Scientist: The target is the bacterial nuclease RuvC, which resolves Holliday junctions, and the binder is a 90-residue miniprotein.

Target sequence: MNDTANQACLPRIVRRAALGKPPGRRYTLAVRIMGIDPGYHRCGFGVLEGAAGAVRVLGSGVIQTEAGRPLCERLNHLAQELDAQLLKWRPDGVAVEEIFFTKNAKTAIGVAQARGVVLQRCASGSLPVHEYAPTMVKSQLTGNGRADKKQVEFMVRKFVELNDEKRLDDELDAIAVALCHSQRMDVPEVLR

Starting binder: DLKKAIKAAKKEVKEEAAELDKDQKKGFRKRFKKAEKKYEELKADAEDEDIKEELELLYIDTLIAQQAMIRAWKELQDYLSGKGKGKKKQ

Predicted complex (target, then binder):
Amino acid sequence: MNDTANQACLPRIVRRAALGKPPGRRYTLAVRIMGIDPGYHRCGFGVLEGAAGAVRVLGSGVIQTEAGRPLCERLNHLAQELDAQLLKWRPDGVAVEEIFFTKNAKTAIGVAQARGVVLQRCASGSLPVHEYAPTMVKSQLTGNGRADKKQVEFMVRKFVELNDEKRLDDELDAIAVALCHSQRMDVPEVLR
Amino acid sequence: DLKKAIKAAKKEVKEEAAELDKDQKKGFRKRFKKAEKKYEELKADAEDEDIKEELELLYIDTLIAQQAMIRAWKELQDYLSGKGKGKKKQ
């Protein structure tokens, strides 16, 4: 936890762990969100945990499938690896970027197929899924819906303690959508 | 007391937001109003003082997060200006 915040005008926040055991995650002290950047060749994921105002990365990675394999086998591999990650991290919810068709329809189809697998596996596990348009992710993180990846990365690093490990763009994109969701979780979205 | 903390946090967030550009102000206003409206709705429905206290603490955390977001947006703007990529407009 970083001590550099200016808190002279605000009382020190009592950690919610001191409030006992909230029933059924109604008053969750730490929310674990897995962000997913879908793709059937490479599918990035990132797991964040924290309370409002401070989050950290618990882990991240990329699920890769072998080029040249039949589509059904690649999608099944994606599903199996996603299940393993969902079991490992046990997130409270999943954040996924919405598909936005741009220049290449072939790429968009592959992303849509992989995204379908992601959504189905989350539903199978009764995990809440939260979807964000790419412009919403950028707008939330940078204040500008047309921000480039460098600007998004700058903001991710300001809010999330990242270690010195190299990360693939797919991992950073997954962390960004998770961070977007975490920052959009205000009082109403924490309480059910 | 938590009511004073909320009032102070709201004032600080609004003061910091005054320096944002148009697009950032729009995003901030949306989030600020949404959080405030939902907080007031939940507070009005709460019957238990422990729940009310948890709502106050949670709202304070939300306001602190908004303040951090605004400060980071300003740092991004400074970063871009210092790198010479996006000189500020007149």

How does the binder sit?

Colleague: The structures are computed rather than measured, so every effect on binding is a prediction too. The binder's third helix makes most of the contacts. Its Ala72, Trp73, Leu76 and Tyr79 cover a patch around target Thr142, Phe154 and Met155, while its Leu55 and Leu58 meet target Leu191. The second helix runs along the target's C-terminal stretch.

Scientist: What do Lys38Arg and Leu80Ile do in the first round?

Colleague: They are predicted to stabilize the complex, so this becomes the parent sequence, the one further mutations build on. In helix 2, residue 38 moves from target Pro188 to Val187, still positively charged. Residue 80 stays against target Gln151. These small differences don't explain the gain.

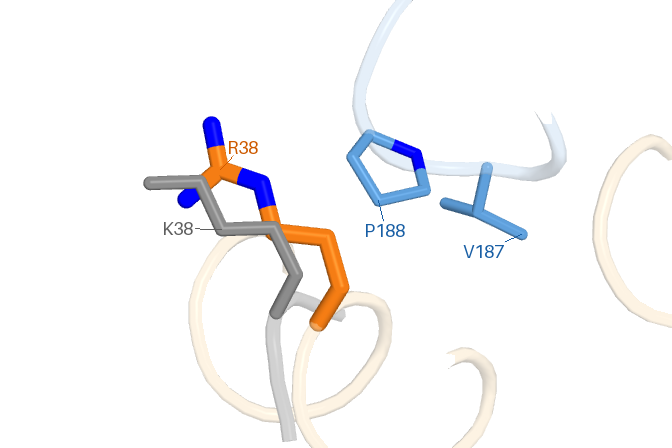
Lys38Arg beside target Val187 and Pro188, with the old side chain gray, the new one orange and target residues blue. Dashes in these pictures mark polar contacts in a single prediction; some don't hold up in repeat predictions, and the text doesn't count them.

Scientist: And Trp73Phe with Leu76Trp?

Colleague: That pair is predicted to destabilize the complex greatly and is dropped. Trp73 hydrogen-bonds to the backbone of target Leu141, and Leu76 nestles among target Thr142, Gln151, Phe154 and Met155. Phenylalanine cannot make that bond, and tryptophan may crowd the leucine's site, but the variant cannot be placed reliably, so its contacts are unknown.

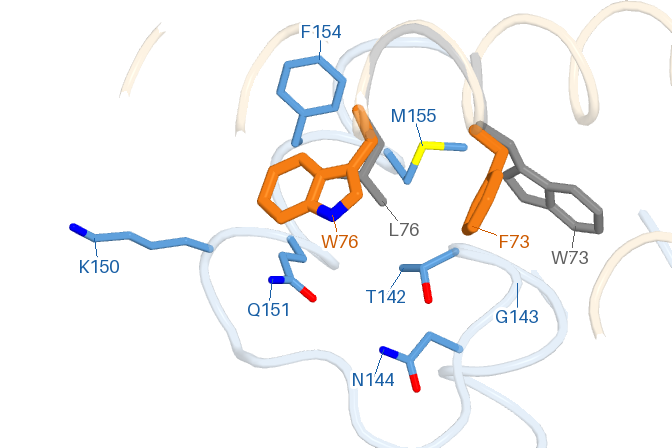
Trp73Phe and Leu76Trp laid onto the parent's pose, near target Thr142, Gln151, Phe154 and Met155.

Scientist: What about Thr62Asn and Tyr79Val?

Colleague: Predicted stability is about unchanged, and the parent sequence stays. The pose shifts, with binder residue 62 leaving target Asp186 and only grazing Ala52. Valine at 79 still meets target Phe154, so a smaller hydrophobic group may suffice there.

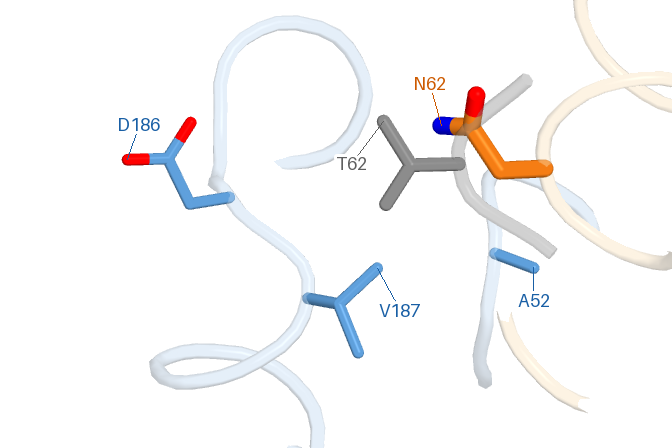
Thr62Asn with target Ala52, Asp186 and Val187.

Scientist: How do Leu42Phe and Ala72Thr fare?

Colleague: They are predicted to destabilize the complex, so neither is kept. Residue 42, in helix 2, retains target Leu191 but trades Val187 for Arg192. Threonine at 72 touches the same target residues as alanine: Met155, Lys158 and Phe159. Its polar, branched side chain may fit poorly there, though either mutation could be responsible.

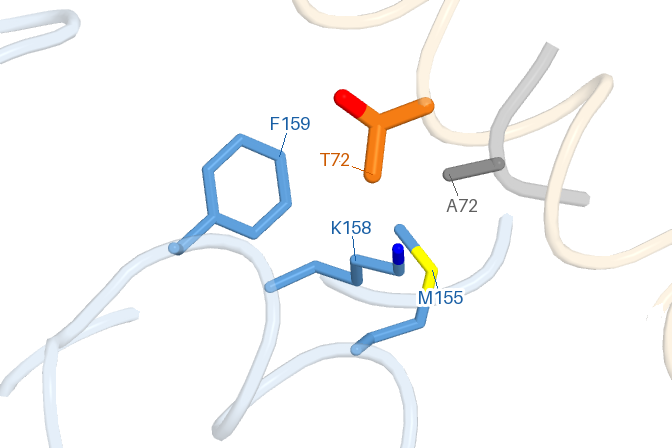
Ala72Thr with target Met155, Lys158 and Phe159.

Scientist: What comes of Asp61Pro with Trp73Phe?

Colleague: The prediction is essentially neutral, leaving the parent sequence in place. Residue 61 skims target Ala52 either way. Phe73 keeps target Thr142 and Met155 but loses the Leu141 bond, while binder Gln24 gains one to the backbone of target Thr142. This tolerance points toward Leu76Trp as the trouble in round two, without proving it.

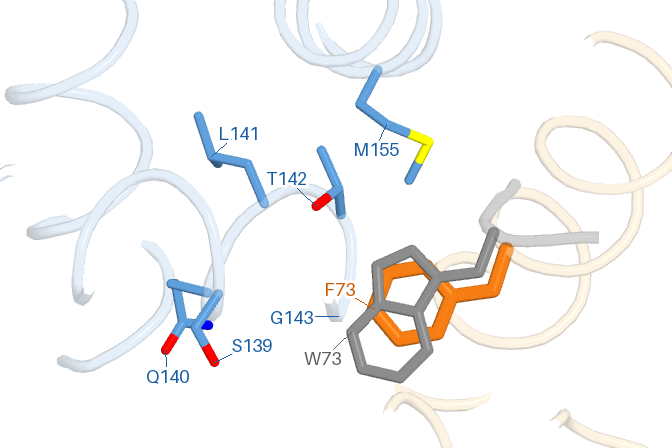
Trp73Phe with target Leu141, Thr142, Gly143 and Met155.

Scientist: And Met69His with Glu75Asp?

Colleague: Together they are predicted to stabilize the complex greatly, and both join the parent sequence. Like methionine, His69 rests on target Phe159, but it adds hydrogen bonds to the target backbone at Gln140 and Leu141. The shorter Asp75 preserves the salt bridge to target Lys158 and also packs against it. Pairing with exposed backbone plausibly helps, though neither mutation is tested alone.

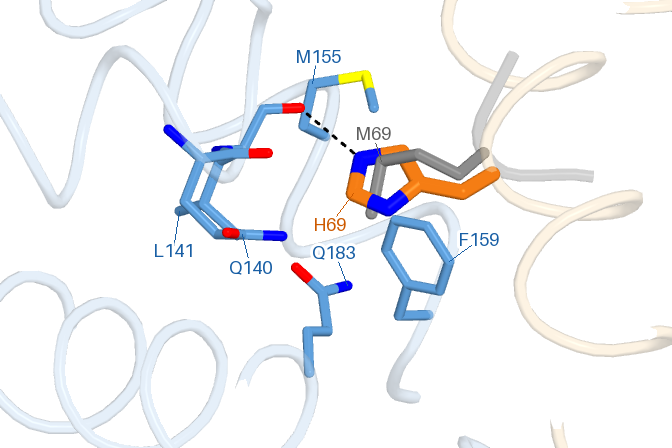
Met69His with target Gln140, Leu141 and Phe159.

Scientist: What do Lys4Ala and Ala72Leu do?

Colleague: The complex is predicted to be destabilized, and both are discarded. Residue 4, in helix 1, has no lasting target contact in either form. Leu72 keeps alanine's neighbors, while binder Asp75 stops packing against target Lys158. As with threonine, I infer that extra bulk fits badly at 72.

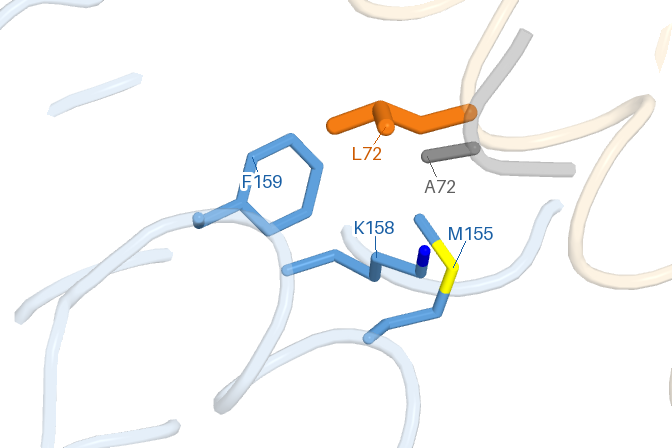
Ala72Leu among target Met155, Lys158 and Phe159.

Scientist: How about Arg31Glu with Ala72Gly?

Colleague: This round is predicted to destabilize the complex severely, so the parent sequence stands. Arg31, in helix 2, bonds to the backbone of target Gln183 and forms a salt bridge with Asp186. Glutamate loses both and might repel that aspartate. Gly72 hardly reaches target Met155 and Lys158, and the pose shifts. Glycine also tends to weaken helices, so both mutations may contribute.

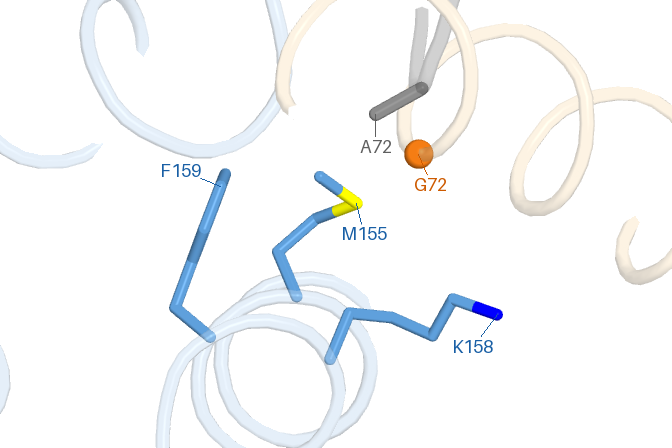
Ala72Gly beside target Met155, Lys158 and Phe159.

Scientist: And Leu58Ala with Tyr79Gly?

Colleague: They are predicted to destabilize the complex and are set aside. The binder sits differently, with residue 58 still on target Pro188, but residue 79 nearly loses target Phe154. Valine keeps that contact in round three, which suggests that 79 needs some hydrophobic side chain.

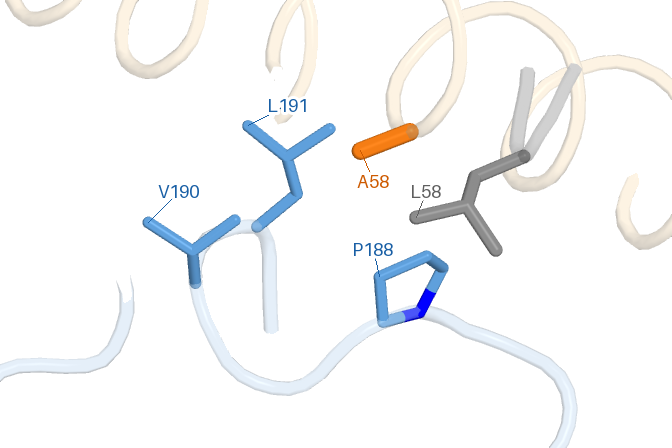
Leu58Ala with target Pro188, Val190 and Leu191.

Scientist: What happens with Asp61Glu and Asp75Gln?

Colleague: A large destabilization is predicted, and neither carries forward. Residue 61 loses only a glancing touch on target Ala52, whereas residue 75 gives up target Phe154 and the Lys158 salt bridge. The binder moves, separating its Arg31 from target Asp186. Both glutamate and aspartate at 75 bridge to the lysine, so the lost charge is a likely cause.

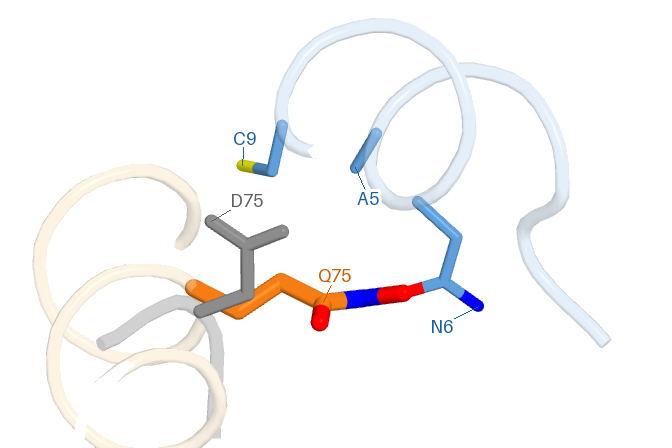
Asp75Gln, with the old binder laid onto the new pose, near target Ala5, Asn6 and Cys9.

Scientist: What about Arg31Asn and Leu58Tyr?

Colleague: These are predicted to stabilize the complex, and both enter the parent sequence. Where Leu58 meets only target Pro188, tyrosine reaches Ala52, Val187, Pro188 and Leu191 and hydrogen-bonds to the Ala52 backbone. Asn31 abandons target Gln183 and Asp186, but in the shifted pose binder Arg38 takes over the Asp186 salt bridge. The ring's wider reach and that substitute bridge may outweigh the loss.

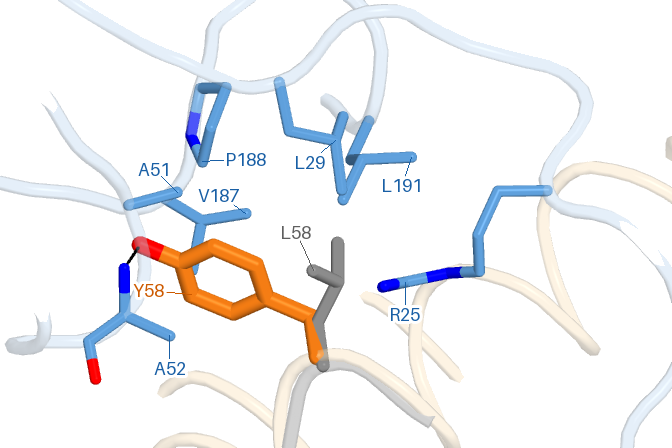
Leu58Tyr, with the old binder laid onto the new pose, near target Ala52, Val187, Pro188 and Leu191.

Scientist: And Ile60Ser with Tyr79Asn?

Colleague: They are predicted to destabilize the complex greatly and are dropped. Residue 60 loses its faint contact with target Leu19, residue 79 comes off target Phe154, and helix 2 shifts onto target Met185. Both mutations replace hydrophobic groups with small polar ones, and asparagine is probably a poor partner for the phenylalanine ring.

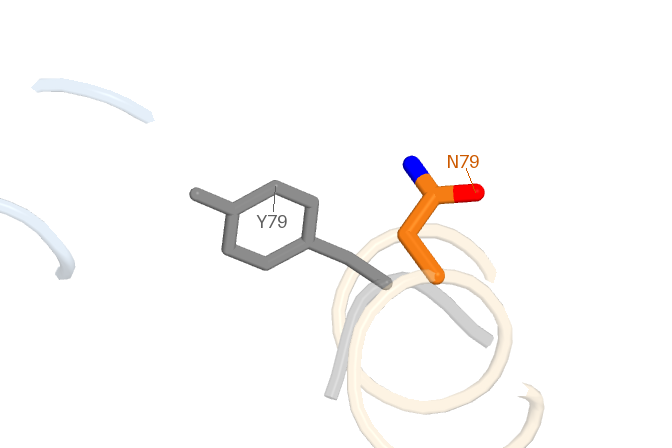
Tyr79Asn, with the old binder laid onto the new pose and no target residue near enough to draw.

Scientist: How do Phe28Met and Trp73Met fare?

Colleague: Destabilization is predicted, so the parent sequence is retained. Residue 28 makes no consistent target contact before or after. Met73 keeps its packing against target Thr142 but loses Gly143, Met155 and the backbone bonds to Leu141 and Thr142. Since phenylalanine is tolerated in round five, an aromatic ring may matter here.

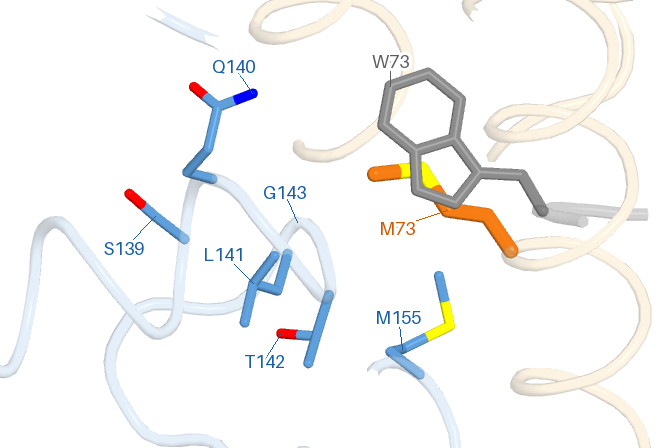
Trp73Met with target Leu141, Thr142, Gly143 and Met155.

Scientist: What do Arg38Lys and Tyr58Leu do?

Colleague: Restoring these starting residues is predicted to destabilize the complex sharply, and neither stays. Lys38 lies against target Pro188 and Glu189 instead of bridging to Asp186. Leu58 holds target Val187 and Leu191 but loses Ala52 and Pro188, and the pose shifts. With binder Arg31 already gone, losing Arg38 may cost more than it otherwise would.

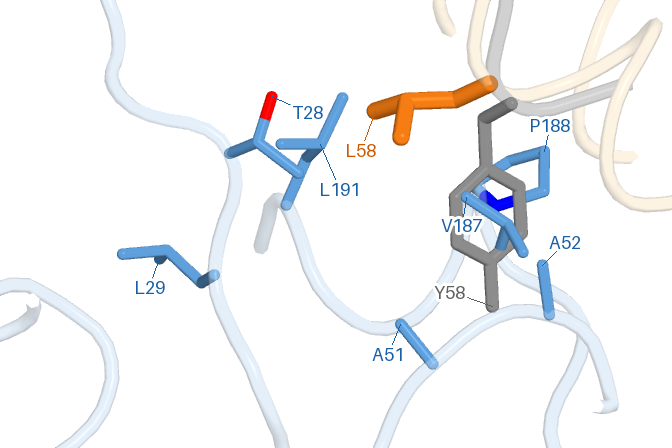
Tyr58Leu with target Ala52, Val187, Pro188 and Leu191.

Scientist: And Asp50Leu with Trp73Arg?

Colleague: The pair is predicted to destabilize the complex greatly and is left behind. Leu50, early in helix 3, forfeits aspartate's salt bridge to target Arg26. As the binder shifts, Arg73 bonds to the target backbone at Gln140 instead of Leu141 and Thr142, and loses Gly143 and Met155. A flexible, charged chain probably replaces the broad ring poorly.

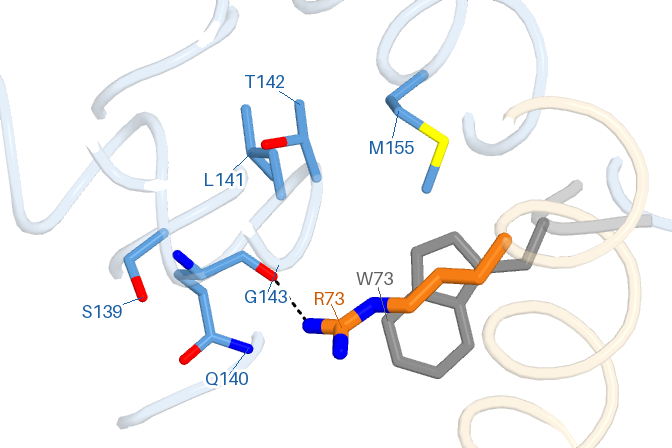
Trp73Arg with target Gln140, Leu141, Thr142 and Met155.

Scientist: What comes of Lys34Arg and Ala68Glu?

Colleague: Predicted stability hardly moves, so the parent sequence holds. Arg34 packs against target Arg184, still near a like charge, but lacks lysine's bond to its backbone. Residue 68 goes from brushing target Cys9 to forming salt bridges with Arg12 and Arg15, while binder Asp50 loses target Arg26. The gains and losses may cancel.

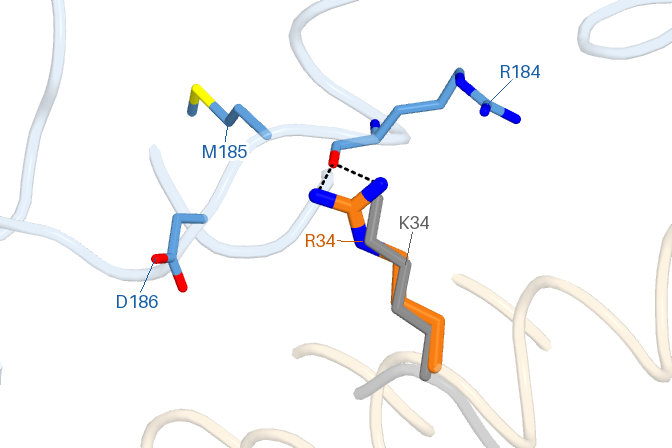
Lys34Arg with target Arg184, Met185 and Asp186.

Scientist: How about Glu54Lys with Leu76Ala?

Colleague: They are predicted to destabilize the complex and are not adopted. Reversing the charge at 54 removes the salt bridge to target Arg25 and contact with Tyr27, leaving Leu191. Ala76 retains only target Phe154 from leucine's pocket, and the pose shifts. Either the charge mismatch or the underfilled pocket could explain it.

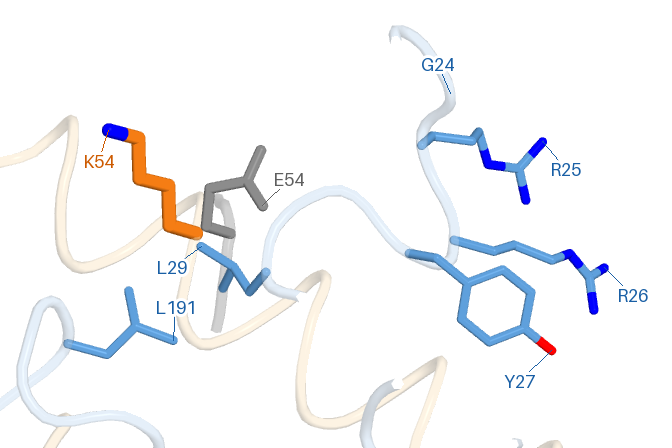
Glu54Lys with target Arg25, Tyr27 and Leu191.

Scientist: Which design comes out best overall?

Colleague: The parent sequence from round eleven, carrying Arg31Asn, Lys38Arg, Leu58Tyr, Met69His, Glu75Asp and Leu80Ile. Together these are predicted to stabilize the complex greatly relative to the start, with a confidently modeled interface.

Final binder: DLKKAIKAAKKEVKEEAAELDKDQKKGFRKNFKKAEKRYEELKADAEDEDIKEELELYYIDTLIAQQAHIRAWKDLQDYISGKGKGKKKQ

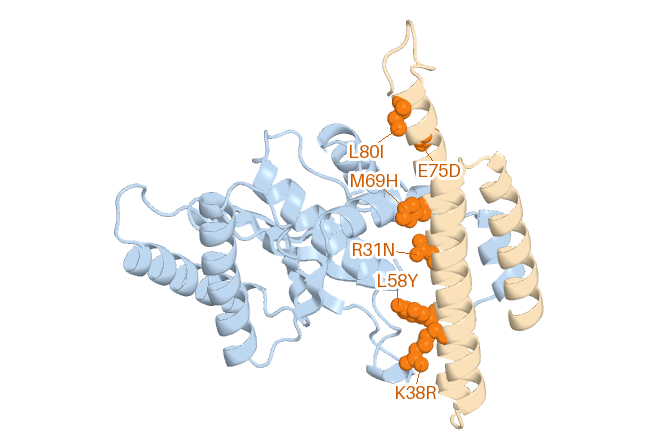
The whole final complex, with the target pale blue, the binder pale orange and side chains that differ from the start as orange spheres.

Scientist: So what does this target want from a binder?

Colleague: The predictions favor an interface carried by helix 3, although paired mutations leave individual contributions uncertain. Around target Phe154 and Met155, they favor alanine at 72, an aromatic ring at 73, leucine at 76 and a hydrophobic residue at 79. Binder Tyr58 and His69 suggest the value of side chains that both pack and hydrogen-bond to target backbone.

They also favor complementary charges: binder acids at 50, 54 and 75 facing target Arg26, Arg25 and Lys158, respectively, and a binder arginine, here at 38, within reach of target Asp186. They argue against removing those acids, enlarging or deleting the side chain at 72, making 76 much larger or smaller, and putting glycine or a small polar residue at 79.